A serine in a loop, just ahead of a helix lined with charged side chains, marked the site on the target, a Crp/Fnr family transcriptional regulator from Bacteroidota. The binder was an 87-residue helical miniprotein. Nothing was measured: all structures were predicted, and every verdict on binding was inferred from them.

Target sequence: MAIFTNSERCENCRSRSFLFDLISEQDQEILDRAKQEVSFNAGEIIFKQGAMLTHVVCVTTGLAKIYFEGLDKKNLVLRLVKPSELVGGPGMFVDQRHHYSLGAVEDTRVCFIEIGLYRELVFRNKPLAHEVMARESHHRIEMYEKLVNLTQKQMPGRVAEALIYLSTQVYESLKFQCTISRQELADLTAMSKESAIRILKDLKESGVVTIDGNFVEIIDMKGLEDISQKG

Starting binder: GYEAEVKEALAKSKNPDQGAAELRRLADESSDPEEAVFFRVVARSLSDVEGAVAQLEAYLAENPDSEEGQELLEEVRAFAQEVREDD

Predicted starting complex, target first:
């Protein structure tokens, strides 16, 4: 259930979207008045694949996942979304529908920005327009890499790569409390939960990582990178 | 042992079905009937850990003196518990 929380001015928010800093002062005031802040519990859906795209989403606290709902209820997690990141999606310029889902991994707070206002902000602010295009281009490159990984790597290599991704891009530490579930790791690596858990056990036994509950430490990053590259 | 062959089969597999198929091939090629059962139990566990537990329990009901079977059962039960507890 989404819980409506007290709004905070973006000027004072430490996790404010990059959008806030790339628009004029006048537009910053408009955004502050128009944004809608909402809280989601872990496991809740922020927007659903196939639904009408009416707002873009800025994550302000917590962690979210972008996932595609595939055949036979099989989900593919495309990437994780950290605080300050903005999620608009390709449907904004195609058919005004969501082509993936956004879900809360942790308790997550977001700001919703109505699509009409977002388009006007992008149109009026060249630095914002450029940054949006650059970020979408970067995400497209990441999808090419994911396609190669999913079609050409073996299961241990994909799990190794996922641990490297979590360490370097998501939690930014060699030691972290992993807040994604084993099912979400399986969805990130396109395999069954059973197989992902088995592969984690094998990696732990090899000594490249330690895993105790949700606490993960990468002991031998080079060894883990070798497993990722050889898969 | 069979454990080393299980790890090798997983290392060369792109998905659980391919891993299971390789383990079943190893089971068919094994000259040890009990080892063949173990390969088949592990193969099933890649996608259906509860079924793997039930299968091994049924085998051990007919083979109660198998120490290696009891050890594998403890491992597969722990694995099943971990899968169930994932929230």
């Amino acid at each position: 259930m989404a819980i409506f929380t007290n709004s905070e001015r973006c000027e004072n928010c430490r996790s404010r979207s990059f959008l806030f800093d790339l628009i004029s002062e006048q537009d910053q005031e408009i955004l502050d008045r128009a944004k809608q802040e909402v809280s989601f519990n872990a496991g809740e859906i922020i927007f659903k694949q196939g639904a009408m795209l009416t707002h873009v989403v800025c994550v302000t606290t917590g962690l979210a996942k972008i996932y595609f709902e595939g055949l036979d209820k099989k989900n593919l997690v495309l990437r994780l979304v950290k605080p300050s990141e903005l999620v608009g999606g390709p449907g904004m310029f195609v058919d005004q529908r969501h082509h993936y889902s956004l879900g809360a991994v942790e308790d997550t707070r977001v700001c919703f920005i109505e699509i009409g206002l977002y388009r006007e902000l992008v149109f009026r602010n060249k630095p914002l327009a450029h940054e949006v295009m650059a970020r979408e281009s970067h995400h497209r490159i990441e999808m090419y890499e994911k396609l190669v990984n999913l079609t050409q790597k073996q299961m241990p290599g994909r799990v190794a790569e996922a641990l490297i991704y979590l360490s370097t891009q998501v939690y930014e530490s060699l030691k972290f409390q992993c807040t994604i579930s084993r099912q979400e790791l399986a969805d990130l690596t396109a395999m069954s939960k059973e197989s992902a858990i088995r592969i984690l056990k094998d990696l732990k036994e090899s000594g490249v990582v330690t895993i105790d509950g949700n606490f993960v430490e990468i002991i031998d990053m080079k060894g883990l990178e070798d497993i990722s590259q050889k898969g | 042992g069979y454990e080393a062959e299980v790890k090798e089969a997983l290392a060369k597999s792109k998905n659980p079905d391919q891993g299971a198929a390789e383990l079943r091939r190893l089971a068919d090629e094994s000259s040890d009937p009990e080892e063949a059962v173990f390969f088949r139990v592990v193969a099933r566990s890649l996608s259906d850990v509860e079924g793997a537990v039930a299968q091994l329990e049924a085998y051990l009901a007919e083979n109660p003196d198998s120490e290696e079977g009891q050890e594998l059962l403890e491992e597969v039960r722990a694995f099943a518990q971990e899968v169930r507890e994932d929230d």

That serine was the target's S192. Each step mutated the incumbent, the best design so far, and was compared with it. Mutations always refer to the binder, and their contact partners to the target.

Step 1 tried L46P, and this form of the binder was predicted to grip the target far less tightly. L46, in helix 3, had hydrogen-bonded through its backbone to the target's S192 and S195. The mutant could not be placed reliably, perhaps because proline distorted the helix presenting that backbone. The starting design remained the incumbent.

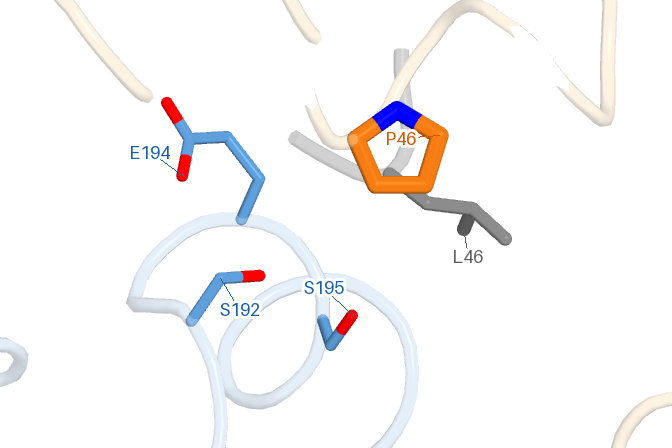
L46P beside target S192, E194 and S195, with the old side chain gray, the new one orange and target residues blue. Here and below, any dashes link polar atoms that lie close in one sampled model; the description keeps to bonds found in a majority of the models.

In step 2, S13H, E75M and F79Y together gave a severely compromised predicted affinity. Loop residue S13 had shared a backbone hydrogen bond with the target's M155. In helix 5, E75 had grazed K201, and F79 had rested against E194, I197 and R198. No trustworthy complex emerged to show which change mattered, and all were dropped.

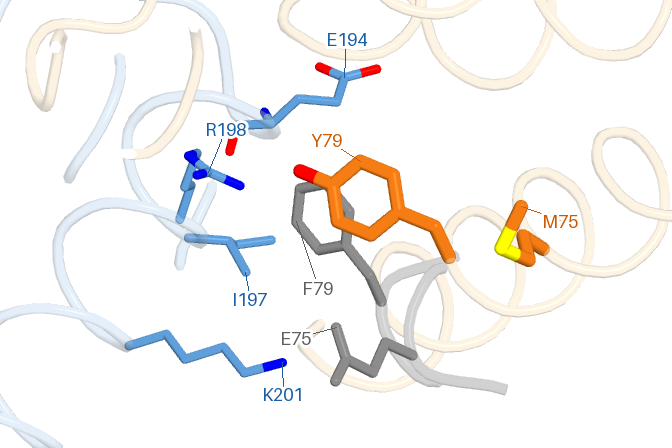
F79Y and E75M with target E194, I197, R198 and K201.

The step 3 binder, bearing L10S, E75G and D87L, was expected to stick far worse than the incumbent. L10 in helix 1 had leaned on the target's R198, whereas E75 contributed little contact and the terminal D87 nothing steady. Serine offers less nonpolar surface and glycine can loosen a helix, but the uncertain docking left both explanations untested. The set was discarded.

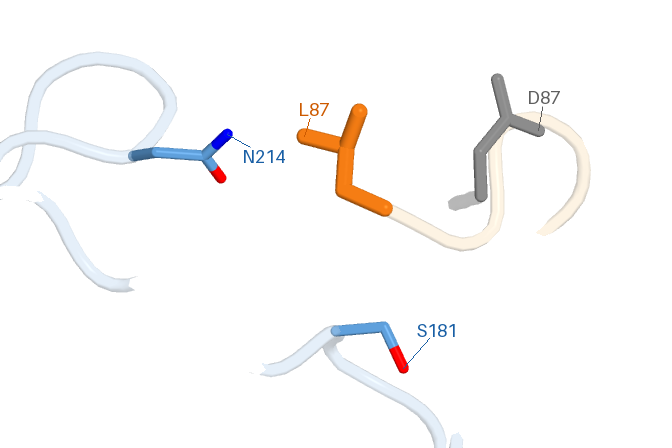
D87L, laid onto the earlier design's pose, with target S181 and N214.

Step 4 combined A11P, K12E and F79Y, which according to the model likely diminished binding greatly. A11 and K12, late in helix 1, had only brushed the target's Q154, with A11 also near P156. Proline might have disrupted that helix, though the tyrosine and the charge reversal were also suspects. The binder found no dependable position, and the incumbent stood.

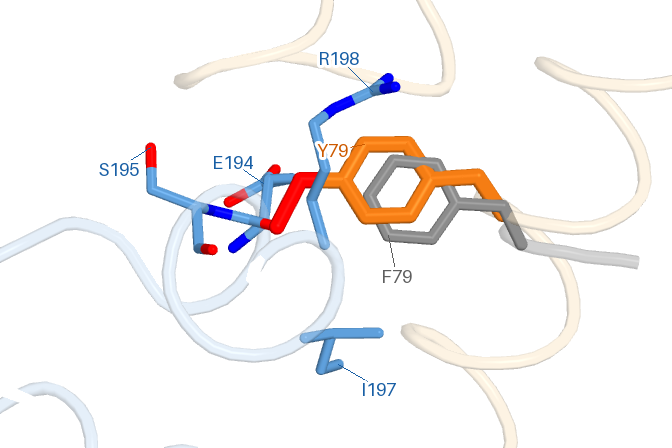
F79Y with target E194, S195, I197 and R198.

Step 5 made P16D, and its predicted effect on binding was positive. In helix 2, the proline had lain against the target's M155, M191 and S192. Aspartate stayed against S192 and hydrogen-bonded to its backbone, as well as to the S192 and S195 side chains. A carboxylate readily accepts bonds from amides and hydroxyls, which probably explained the gain.

Elsewhere, a backbone bond to the target's Q154 passed from K14 to K12, L10 left R198, and L46 lost its bond to S195. This design became the incumbent.

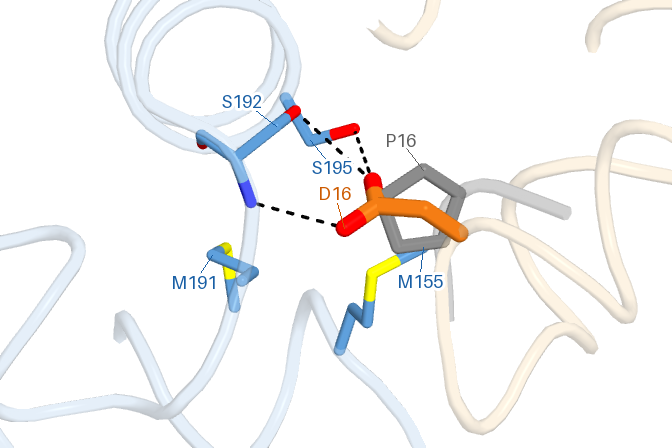
P16D with target M155, M191, S192 and S195.

In terms of computed binding, K14F in step 6 was a move backward. The loop lysine had touched the target's Q154 and bonded through its backbone to R158. Phenylalanine kept both and also spread over Q152 and K153. The broader contact did not explain the decline, and the mutation was set aside.

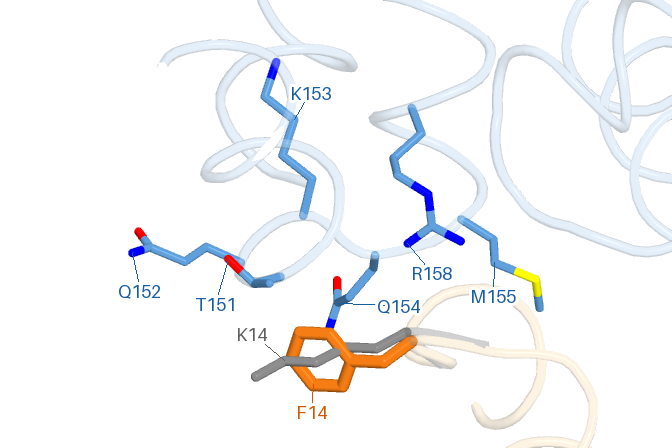
K14F with target Q152, K153, Q154 and R158.

Step 7 produced the A11G, V83L and D87M form, predicted to hold the target much more loosely. Positions 11 and 87 remained marginal. In helix 5, V83 had touched the target's E194 and made a backbone bond to K193; leucine contacted K193, E194 and I197 but lacked that bond. The binder's V49 also lost E194, and D86 lost R182. The longer side chain may have shifted the helix, although it was not tested alone. The variant was rejected.

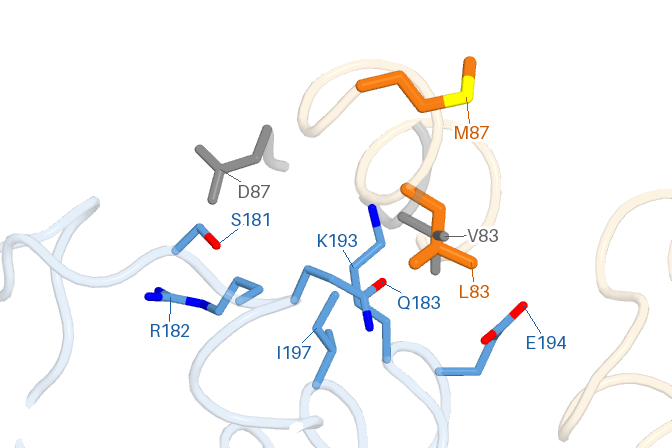
V83L and D87M with target R182, K193, E194 and I197.

Introduced in step 8, K12R, D48E and D87Y sharply lowered the modelled affinity. K12 had bonded to the target's Q154 through its backbone, loop residue D48 had skimmed E194, and D87 had no lasting partner. These contacts offered no clear reason why the predicted arrangement became unreliable. Nothing was kept.

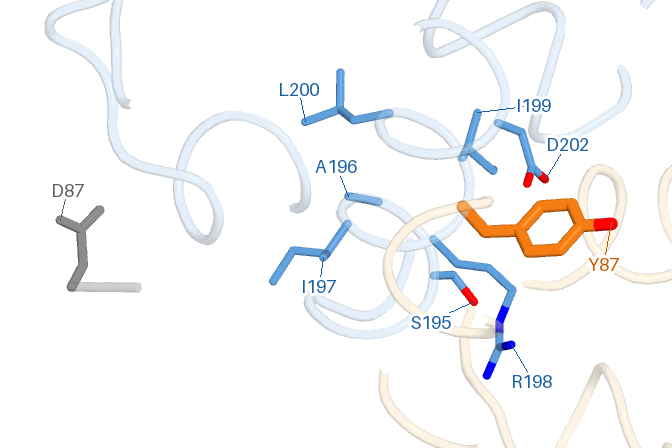
D87Y, laid onto the earlier design's pose, with target S195, I197, R198 and D202.

With A11Y, F79W and V83E in step 9, the binder was predicted to stick much worse than the incumbent. Larger rings replaced A11, near the target's Q154 and P156, and F79, against E194, I197 and R198. An acid replaced V83 beside the acidic E194. Crowding or repulsion was plausible, but there was no credible complex to inspect. The incumbent was unchanged.

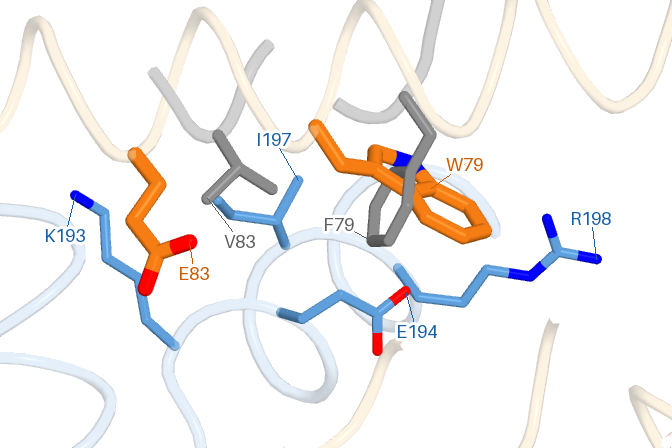
F79W and V83E with target K193, E194, I197 and R198.

From what the model said, A11L, D16Y and L46P in step 10 likely weakened binding severely. A11 had been peripheral, but D16 and L46 had both bonded to the target's S192. The binder's placement was again doubtful, and the set was dropped. Since L46P had done comparable damage to the starting design alone, this said little about its companions.

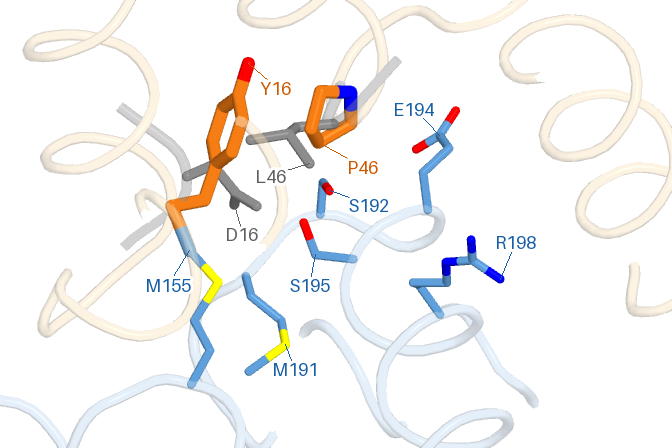
D16Y and L46P with target M155, M191, S192 and S195.

In step 11, the computed effect of K12G, D16Y and E75D was strongly negative. K12 had supplied a backbone bond to the target's Q154, and E75 had no steady contact. Tyrosine at 16 put a bulky ring where a compact carboxylate had engaged S192 and S195. That seemed the likeliest cause, though it was not isolated and no convincing binding mode appeared. None was carried forward.

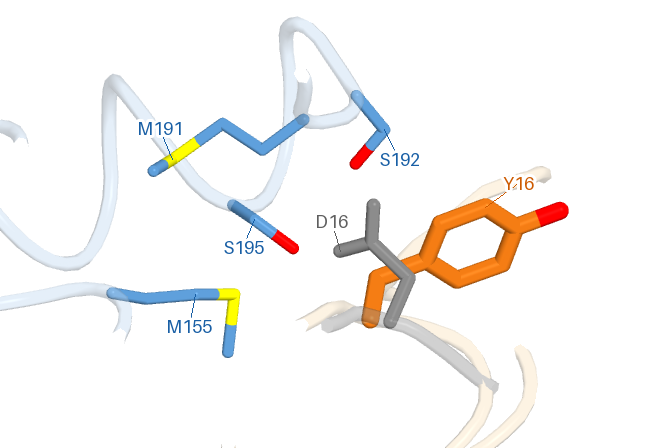
D16Y with target M155, M191, S192 and S195.

For predicted binding, Y2W, K14F and F79Q in step 12 were an improvement over the incumbent. Position 2 stayed clear of the target, and F14 again covered Q152 through Q154. F79 had merely rested on E194, I197 and R198; glutamine stayed against R198 and hydrogen-bonded to it and to the E194 backbone. The binder's K7 also gained a salt bridge to E205, L10 returned to R198, and D16 reached M191.

Because K14F alone had hurt, the polar bonds of Q79 were an attractive explanation, but Y2W or the combination could have contributed. All three entered the new incumbent.

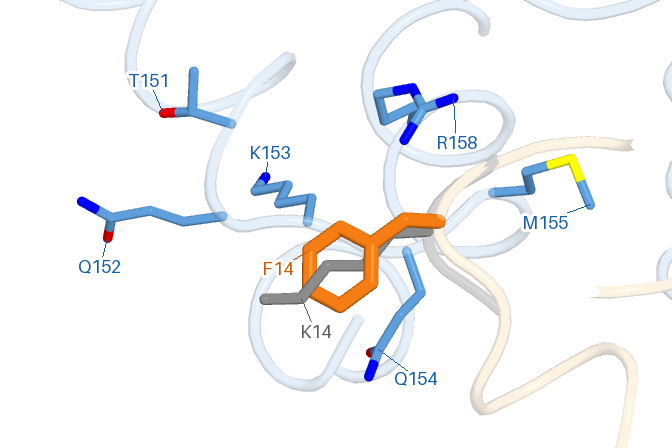
K14F with target Q152, K153, Q154 and R158.

Step 13 gave the F14G, N15D and D16S form, predicted to grip about as tightly as the incumbent. Glycine gave up the ring's contacts but kept the backbone bond to the target's R158 and added another to Q154. Position 15 still only grazed M155. Serine lost the packing against M191 and S192 yet preserved the hydrogen bonds to S192 and S195, suggesting that these mattered more than the charge at 16. The incumbent was retained.

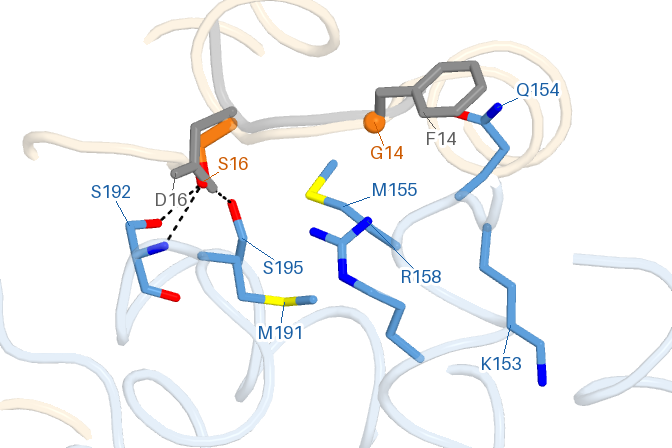
D16S and F14G with target Q154, R158, M191, S192 and S195.

In step 14, V6A, E29Q and S31D improved the predicted affinity. These positions, in helix 1, helix 2 and a loop respectively, had no steady target contact before or after, and the binder's L46 even lost some packing against S195. The contacts did not account for the gain, which might have reflected subtle changes in the binder's fold. The variant became the incumbent.

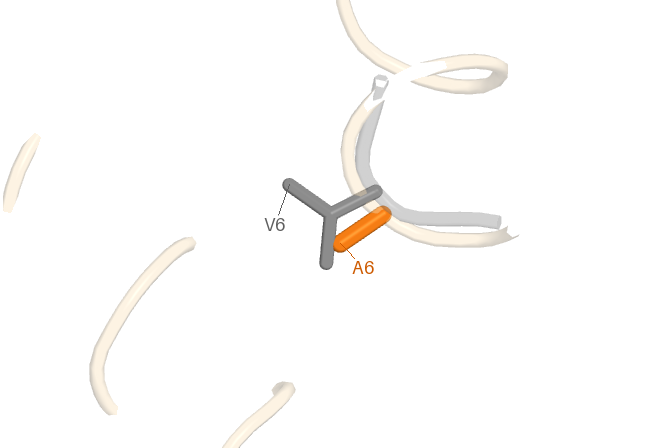
V6A, with no target residue close enough to be drawn.

The step 15 binder, bearing L46F, E75L and D86N, was expected to stick far worse than the incumbent. F46 kept the backbone bond to the target's S192 and added contact with M155 and R198. However, E75 had by now formed salt bridges with R198 and K201, and leucine scarcely reached K201. In helix 5, D86 had paired with K193 and bonded to the R182 and Q183 backbones; asparagine only touched R182 and made a backbone bond to K193.

The binder's K7 also lost its bridge to E205, while S45 and Q79 lost their bonds to R198. Removing acids from a basic surface plausibly drove the decline, though the phenylalanine could not be cleared. The set was discarded.

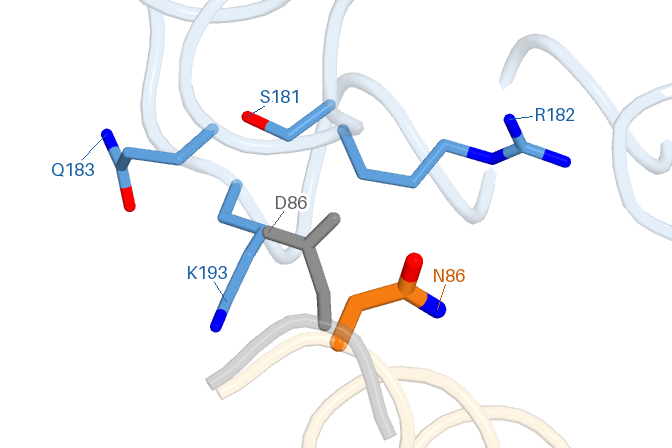
D86N with target S181, R182, Q183 and K193.

The best design overall came from step 14 and carried Y2W, V6A, K14F, P16D, E29Q, S31D and F79Q. It was predicted to bind far better than the start, with a confidently modelled interface.

Final binder: GWEAEAKEALAKSFNDDQGAAELRRLADQSDDPEEAVFFRVVARSLSDVEGAVAQLEAYLAENPDSEEGQELLEEVRAQAQEVREDD

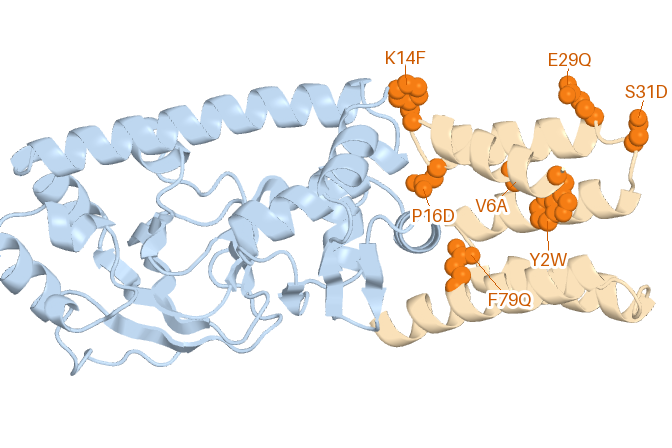
The final complex, with the target pale blue, the binder pale orange and side chains that differ from the start as orange spheres.

The predictions favored a small hydrogen-bonding side chain at binder position 16, facing the target's S192 and S195. Aspartate had the clearest support, and serine was tolerated alongside other changes. Along the target's charged helix and nearby R182, they favored complementary residues: E75 for R198 and K201, Q79 for R198 and the E194 backbone, E82 for R182, D86 and D87 for K193, and K7 for E205. Modest nonpolar side chains at L10, V49 and V83 supplied packing. Binder residues 12 to 14 held Q154, M155 and R158 through backbone bonds, with no demonstrated need for a ring at 14.

The predictions argued most directly against proline at 46. They also disfavored bulky rings at 16, rings larger than phenylalanine at 79, replacing V83, and neutralizing E75 and D86, although those warnings all came from combined mutations.